Editing a nanobody against a MADF domain-containing protein

The target, a MADF domain-containing protein from Obtectomera: MDKEDSIRLIQLYGSFKMLWDSKDPDHLNKSKREDCWRKISKEMKLPIPELKKKLDSLTGSYRREKSKQRKSNITGSGKDSFI

The starting binder, a 126-residue nanobody: QVQLQESGGGLVMTGGSLRLSCAVSGRNSDDYSVAWFRQAPGKEREFVSGMMWSFRFTYSADSVKDRFTISRDKTKNTVYLQMNSLKPEDTAVYYCAADEDLSPPLLVDEDAKDYWGQGTQVTVSS

Modelled complex:
Amino acid sequence: MDKEDSIRLIQLYGSFKMLWDSKDPDHLNKSKREDCWRKISKEMKLPIPELKKKLDSLTGSYRREKSKQRKSNITGSGKDSFI
Amino acid sequence: QVQLQESGGGLVMTGGSLRLSCAVSGRNSDDYSVAWFRQAPGKEREFVSGMMWSFRFTYSADSVKDRFTISRDKTKNTVYLQMNSLKPEDTAVYYCAADEDLSPPLLVDEDAKDYWGQGTQVTVSS
Repeated sequence: MDKEDSIRLIQLYGSFKMLWDSKDPDHLNKSKREDCWRKISKEMKLPIPELKKKLDSLTGSYRREKSKQRKSNITGSGKDSFI
Repeated sequence: QVQLQESGGGLVMTGGSLRLSCAVSGRNSDDYSVAWFRQAPGKEREFVSGMMWSFRFTYSADSVKDRFTISRDKTKNTVYLQMNSLKPEDTAVYYCAADEDLSPPLLVDEDAKDYWGQGTQVTVSS
């Protein structure tokens, strides 16, 4: 998957709020989630497992960067770390 | 280090328009997102509208999506929030915020934001 395909995947995924917004009423609706993934798969011409794997890789950047910045209990920044 | 400076707030009548600006300085990178949040008196801060520059992606909360538009001026490194058809319930302090992560769930997440402006007051009167 090249750079333009990654941009298109993020844009397409982002257009389906219910897939990523836990406050969306349909967020836990398995049938509607599967419908959204089928639409993404048809548009991208790629299998759903491959698309999910790529999205996990793209979103994993945030977790790596936040871990580096927090440095676990360095100064007591005022944020709770329950997440 | 990124610095954010909001401007454009003020007093406006119901039905009016305002354009907020968020000037971004300190880093010359396309790998960050900018989002607007607002906090009305006695309420929790909430997401309004945001964008991820590298993905040409924008997203707005349902309560404002038909009235507010987010845009960017690359030459001024400035993000705008155009607010039309303003209502009294839009009265709040508006903040711009940024982080270096580029995904839709993090765009709307205030806890993911590493940089915040000081806020600008918007007051919509009847």

Residues are numbered sequentially along each chain, without an antibody numbering scheme. Every structure and outcome here is a computed prediction, and none has been tested by experiment.

The site is largely helical. The binder's CDR2, through F55, R56, F57 and Y59, lies along the target's stretch from E4 to W20. CDR3 shares the target's W20 and also reaches its Y13, G14, T59, Y62 and K66. Each candidate is made from the best design so far, the incumbent, and compared with it. Edits always refer to the binder.

1. A112G changes a CDR3 alanine whose backbone hydrogen-bonds to the target's K66. Following this edit, the complex shows impaired predicted binding, and the starting design stays. The candidate has no reliable placement on the target. Glycine keeps the same backbone groups, so the cost may come from extra flexibility in this part of the loop.

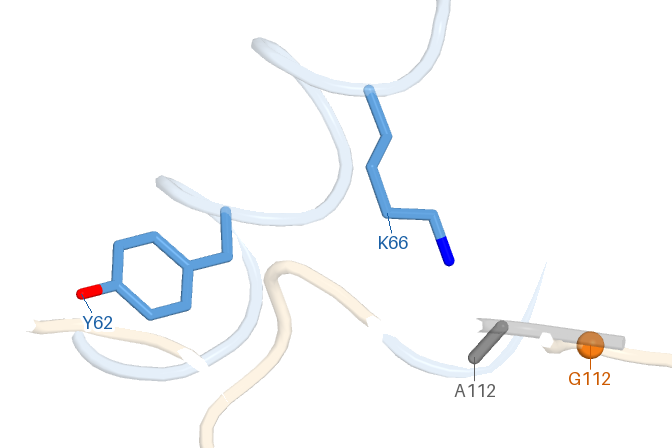
A112G near the target's Y62 and K66, with the old side chain in gray, the new one in orange and target residues in blue. In every panel, a dashed line is a polar contact in that particular model; the description keeps to bonds found in a majority of the models.

2. P105G replaces a CDR3 proline that rests against the target's W20. Compared with the incumbent, it produces tighter predicted binding and is carried forward. G105 only grazes W20, the pose shifts, and the binder's L106 leaves the target's Y62. These losses do not explain a gain; perhaps removing the proline ring lets the loop settle more comfortably.

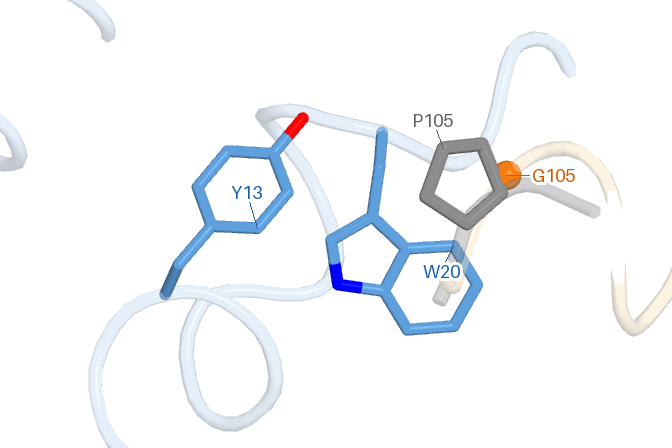
P105G with the target's Y13 and W20.

3. S103F puts an aromatic ring in CDR3 where a serine just brushes the target's T59. The edit is predicted to weaken binding severely and is dropped. No dependable pose emerges. A light contact need not mean spare room, and phenylalanine is probably too large here.

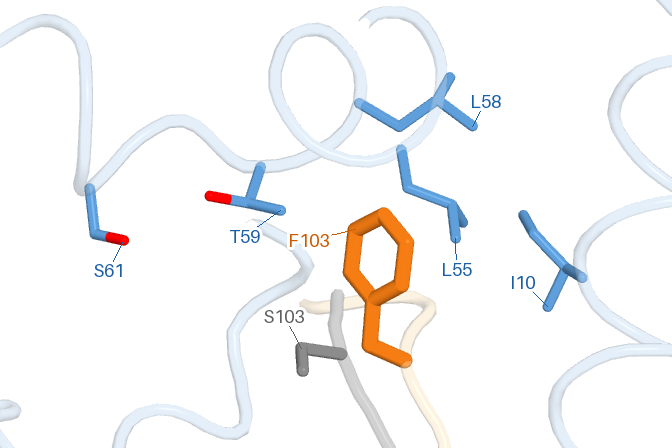
S103F among the target's I10, L55, L58, T59 and S61.

4. M52L and Y59D in CDR2 come with L102N and G105F in CDR3. Y59 lies against the target's K17 and W20, while the others make glancing contacts: M52 with I10, L102 with L58 and T59, and G105 with W20. Frankly, this mutant looks like a large step backward in the prediction, and the incumbent stands. Its placement is uncertain. Trading an aromatic ring for a carboxylate beside W20 is one suspect and crowding at 105 another, but the edits cannot be separated.

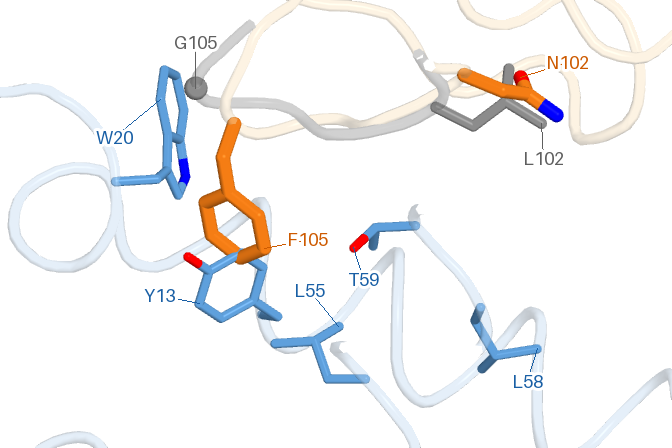
G105F and L102N, laid onto the earlier pose, near the target's Y13, W20, L58 and T59.

5. F55Y adds a hydroxyl to the CDR2 ring that packs against the target's I7 and I10, at a position whose backbone hydrogen-bonds to Q11. Alongside it, G105P restores the proline where glycine skims W20. After these edits, the complex shows badly impaired predicted binding, and neither is kept. There is no trustworthy pose to inspect. Undoing candidate 2 plausibly contributes, so this says little about tyrosine on its own.

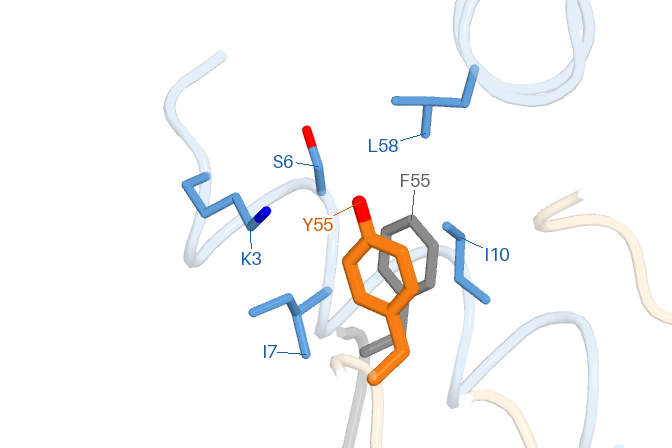
F55Y near the target's K3, S6, I7, I10 and L58.

6. S54V and R56V in CDR2 are combined with L102I and D111N in CDR3. R56 forms a salt bridge with the target's E4, leans on I7 and hydrogen-bonds through its backbone to Q11. S54 grazes I7, L102 grazes L58 and T59, and D111 has no steady partner. Against the incumbent, the set produces far looser predicted binding and is discarded. The candidate cannot be placed with confidence. Valine cannot pair with E4, which makes R56V a natural, though unproven, suspect.

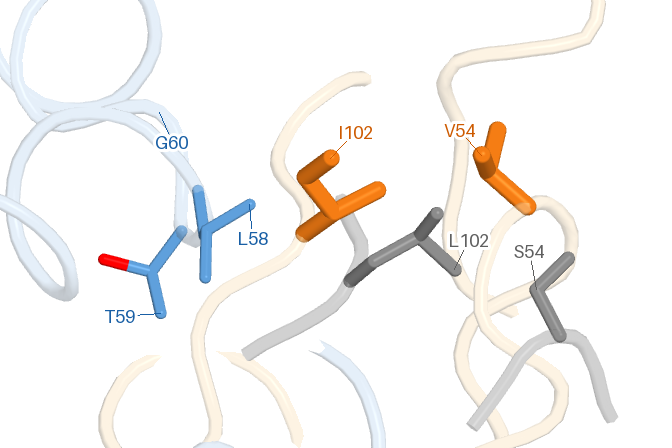
L102I and S54V, with the target's L58, T59 and G60.

7. R56S, Y59R, D101G and S103Y alter both loops. They replace the arginine paired with the target's E4, the tyrosine on K17 and W20, a CDR3 aspartate now without a steady contact, and the serine beside T59. Together they are predicted to weaken binding drastically, so the incumbent remains. Again the pose is unresolved. Losing the salt bridge, putting positive charge near the target's K17 and repeating the bulk of candidate 3 could each hurt.

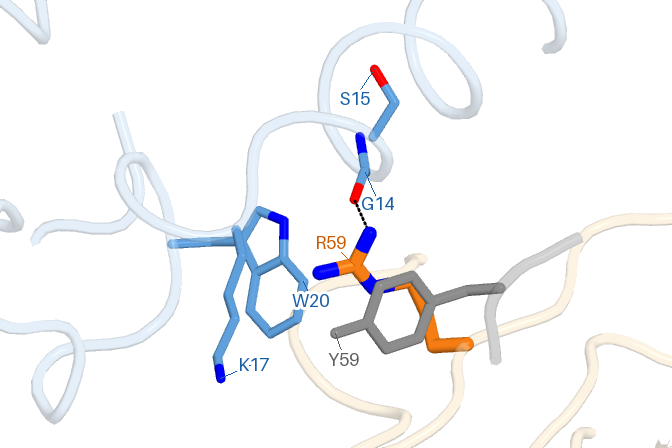
Y59R with the target's G14, S15, K17 and W20.

8. R56Y swaps the partner of the target's E4 for an aromatic residue, and L102V shortens the leucine that brushes L58 and T59. This mutant looks like a step backward in predicted binding and is set aside. No convincing pose is found. Tyrosine might still cover the target's I7, but it lacks the positive charge. Every replacement of R56 has now fared poorly, though always in company with other edits.

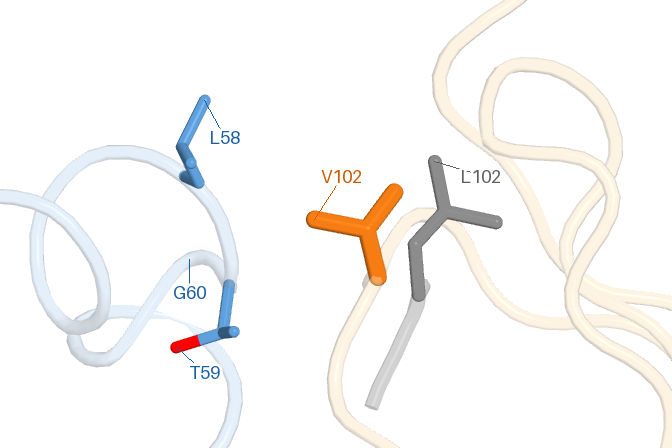
L102V beside the target's L58, T59 and G60.

9. S54T and F55Y change neighbors in CDR2: the serine that grazes the target's I7 and the phenylalanine on I7 and I10. With this pair, the complex shows improved predicted binding, and the candidate becomes the incumbent. Both positions keep their contacts, including the backbone bond to Q11. Farther off, the binder's L106 returns to the target's Y62 and its D114 pairs with K66, suggesting that CDR3 is reseated. Neither edit can take sole credit, but tyrosine is evidently acceptable at 55 in this setting, despite candidate 5.

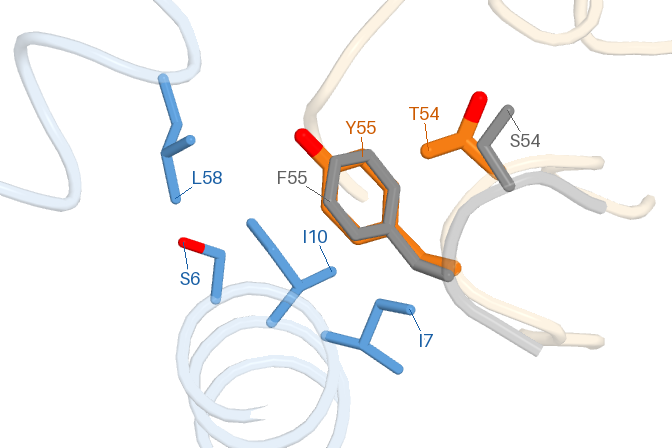
F55Y and S54T with the target's S6, I7, I10 and L58.

10. Y55R exchanges the ring lying on the target's I7 and I10 for a long, charged side chain. Relative to the incumbent, it produces much looser predicted binding and is rejected. The model finds no settled arrangement. The isoleucines form a hydrophobic patch, which an aromatic face probably covers far better than a guanidinium group that needs water or polar partners.

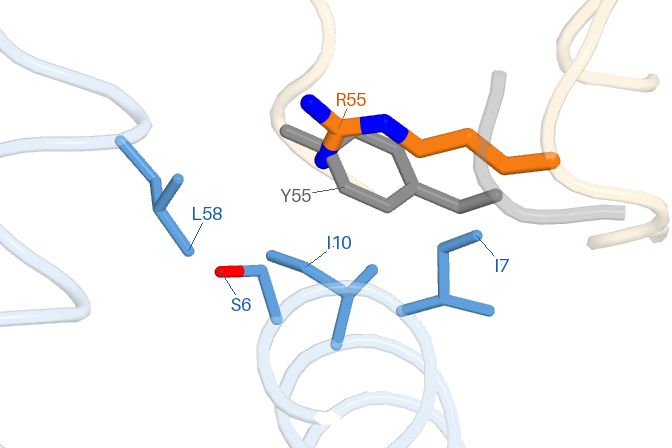
Y55R, laid onto the earlier pose, near the target's S6, I7, I10 and L58.

11. F57Y adds a hydroxyl to the CDR2 ring resting on the target's G14. The edit is predicted to improve binding and is retained. Y57 keeps that packing and adds a hydrogen bond to the G14 backbone. Glycine leaves the helix's main chain accessible, which likely suits a flat ring with a polar tip. The gain comes even though the binder's L106 leaves the target's Y62 and its A112 loses the bond to K66.

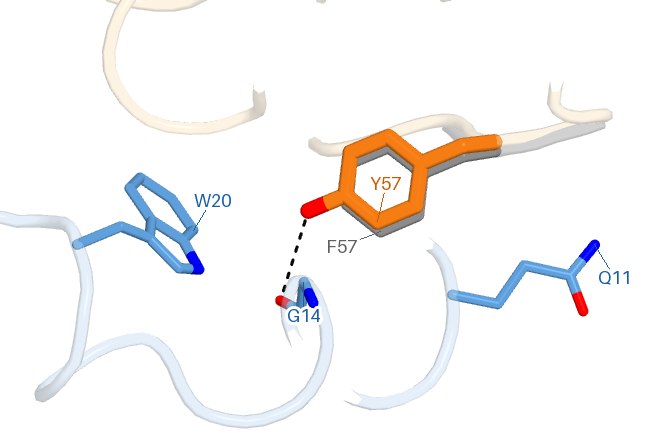
F57Y with the target's Q11, G14 and W20.

12. M52I puts a branched side chain in CDR2 where methionine lightly touches the target's I10. Honestly, the mutant looks like a wash in the prediction, so M52 stays. I52 has no steady contact and the pose shifts. The binder's Y55 now packs against the target's L58 and hydrogen-bonds to its backbone, while Y57 reaches Q11. Added contacts do not necessarily make a better design.

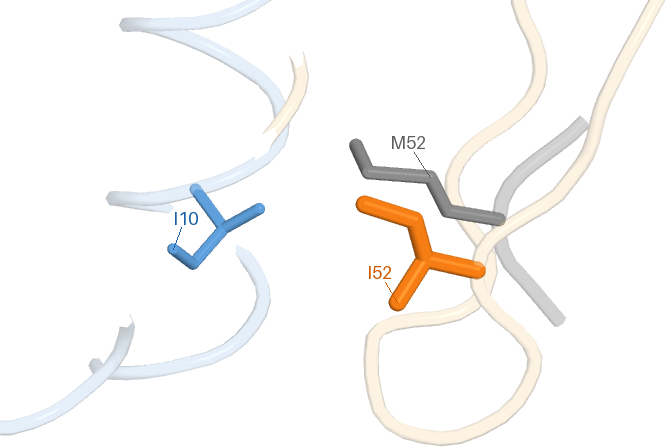
M52I near the target's I10.

13. W53I and T54I in CDR2 come with D99T and L106D in CDR3. Of the old residues, T54 grazes the target's I7 and the rest have no steady contact. Following these edits, the complex shows improved predicted binding, and all are carried forward. D106 forms a salt bridge with the target's R64, I54 still grazes I7, and I53 and T99 find no regular partner. The pose shifts, bringing the binder's D101 against R64 and letting Y55 hydrogen-bond to the target's L58 backbone. The new charge pair is an appealing explanation, but it is not isolated.

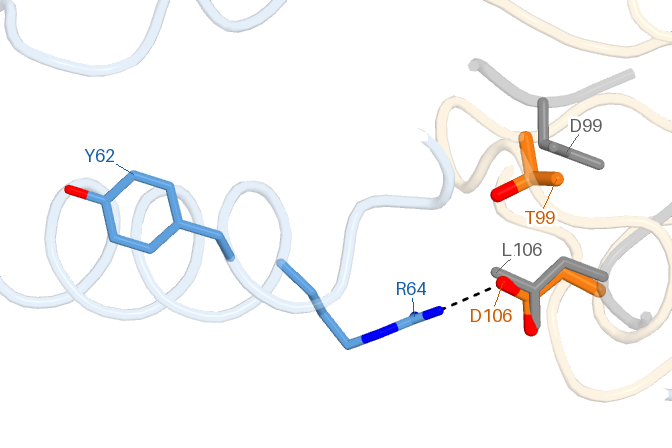
L106D and D99T, with the target's Y62 and R64.

14. Y55D and Y57N replace the CDR2 rings on the target's I7, I10 and L58 and on G14, respectively. S103R and G105N enlarge the CDR3 residues against T59 and near W20. Compared with the incumbent, they produce far looser predicted binding, and none is kept. No credible pose remains. Stripping away both rings and bringing a carboxylate to the hydrophobic patch seems costly, and the CDR3 edits may add crowding.

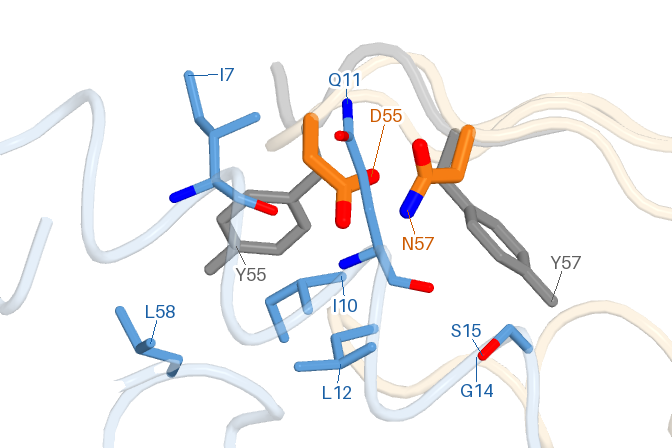
Y55D and Y57N, laid onto the earlier pose, near the target's I7, I10, Q11, G14 and L58.

15. N28D adds a negative charge in CDR1, at a position with no steady target contact. It has essentially no effect on predicted binding, and the incumbent is unchanged. D28 finds no partner either, as might be expected away from the interface.

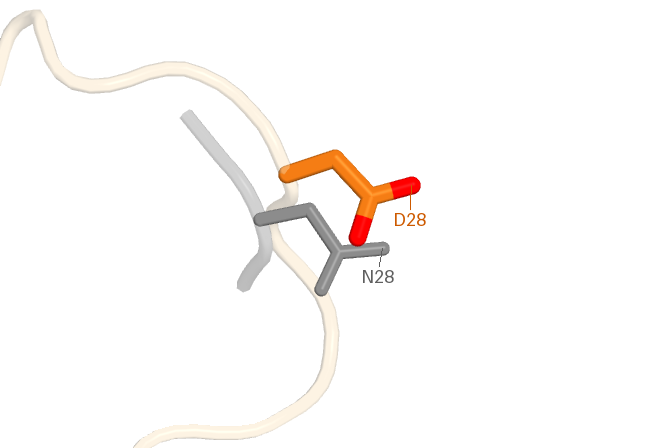
N28D, with no target residue close enough to be drawn.

16. P104G removes the CDR3 proline nestled against the target's Y13, G14 and W20. This mutant looks like a major step backward in the prediction and is dropped. The binder has no secure placement. Proline probably supplies both a nonpolar ring between the aromatics and a fixed turn in the loop, so the swap that helped at 105 does not transfer next door.

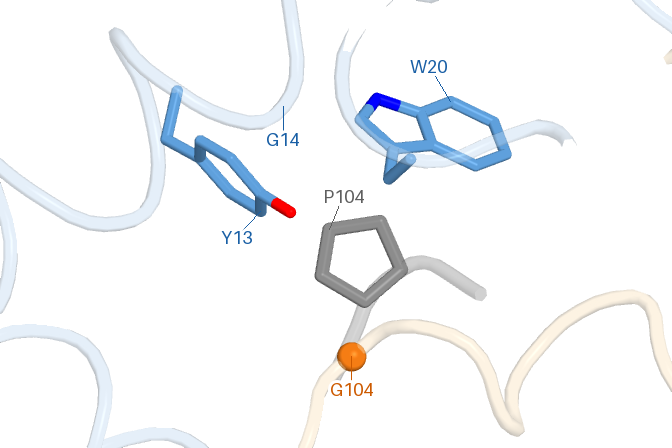
P104G, laid onto the earlier pose, with the target's Y13, G14 and W20.

17. L102I reshapes the CDR3 leucine that skims the target's L58 and T59, and D106L replaces the aspartate paired with R64. After these edits, the complex shows impaired predicted binding, and the incumbent holds. I102 keeps the same light contacts, but L106 has no steady partner, the pose shifts, and the binder's D101 comes off R64. This supports a role for the salt bridge, although L102I may share the blame.

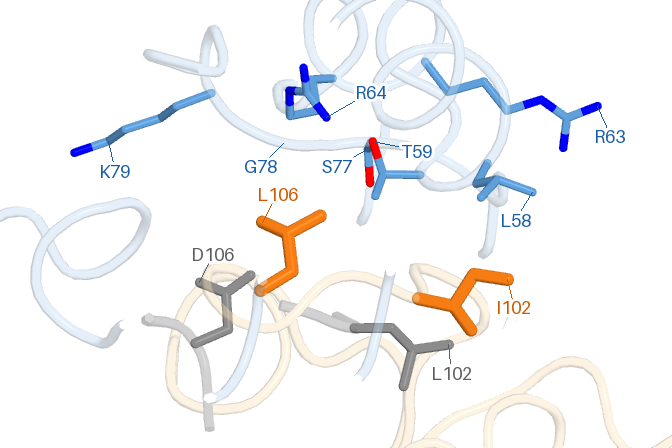
L102I and D106L near the target's L58, T59, R63 and R64.

The best design overall is candidate 13, which differs from the start by W53I, S54I, F55Y, F57Y, D99T, P105G and L106D. Its interface is confidently modelled, and its predicted binding is far better than the start's.

The final sequence: QVQLQESGGGLVMTGGSLRLSCAVSGRNSDDYSVAWFRQAPGKEREFVSGMMIIYRYTYSADSVKDRFTISRDKTKNTVYLQMNSLKPEDTAVYYCAATEDLSPGDLVDEDAKDYWGQGTQVTVSS

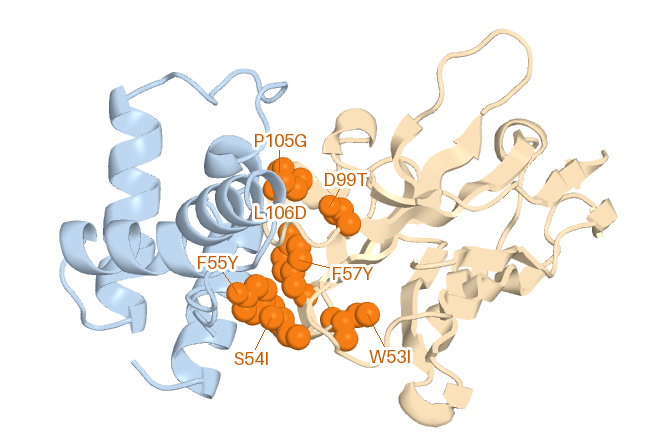
The whole final complex, with the target in pale blue, the binder in pale orange and side chains that differ from the start as orange spheres.

For this target, the predictions favor an aromatic stretch in CDR2: a ring at 55 over the target's I7, I10 and L58, tyrosine at 57 bonded to the G14 backbone, and Y59 against W20. Among them, R56 pairs with the target's E4, and the backbone at 55 and 56 holds Q11. In CDR3 they favor proline at 104 against the target's Y13, G14 and W20, glycine at 105, a small residue at 103 beside T59, and V108 on W20. An aspartate at 106 facing the target's R64 also appears useful, though the evidence for it, as for R56 and Y59, comes only from combined edits. The predictions argue against charge at 55, bulk at 103, glycine at 104 or 112, and giving up the salt bridges to E4 and R64.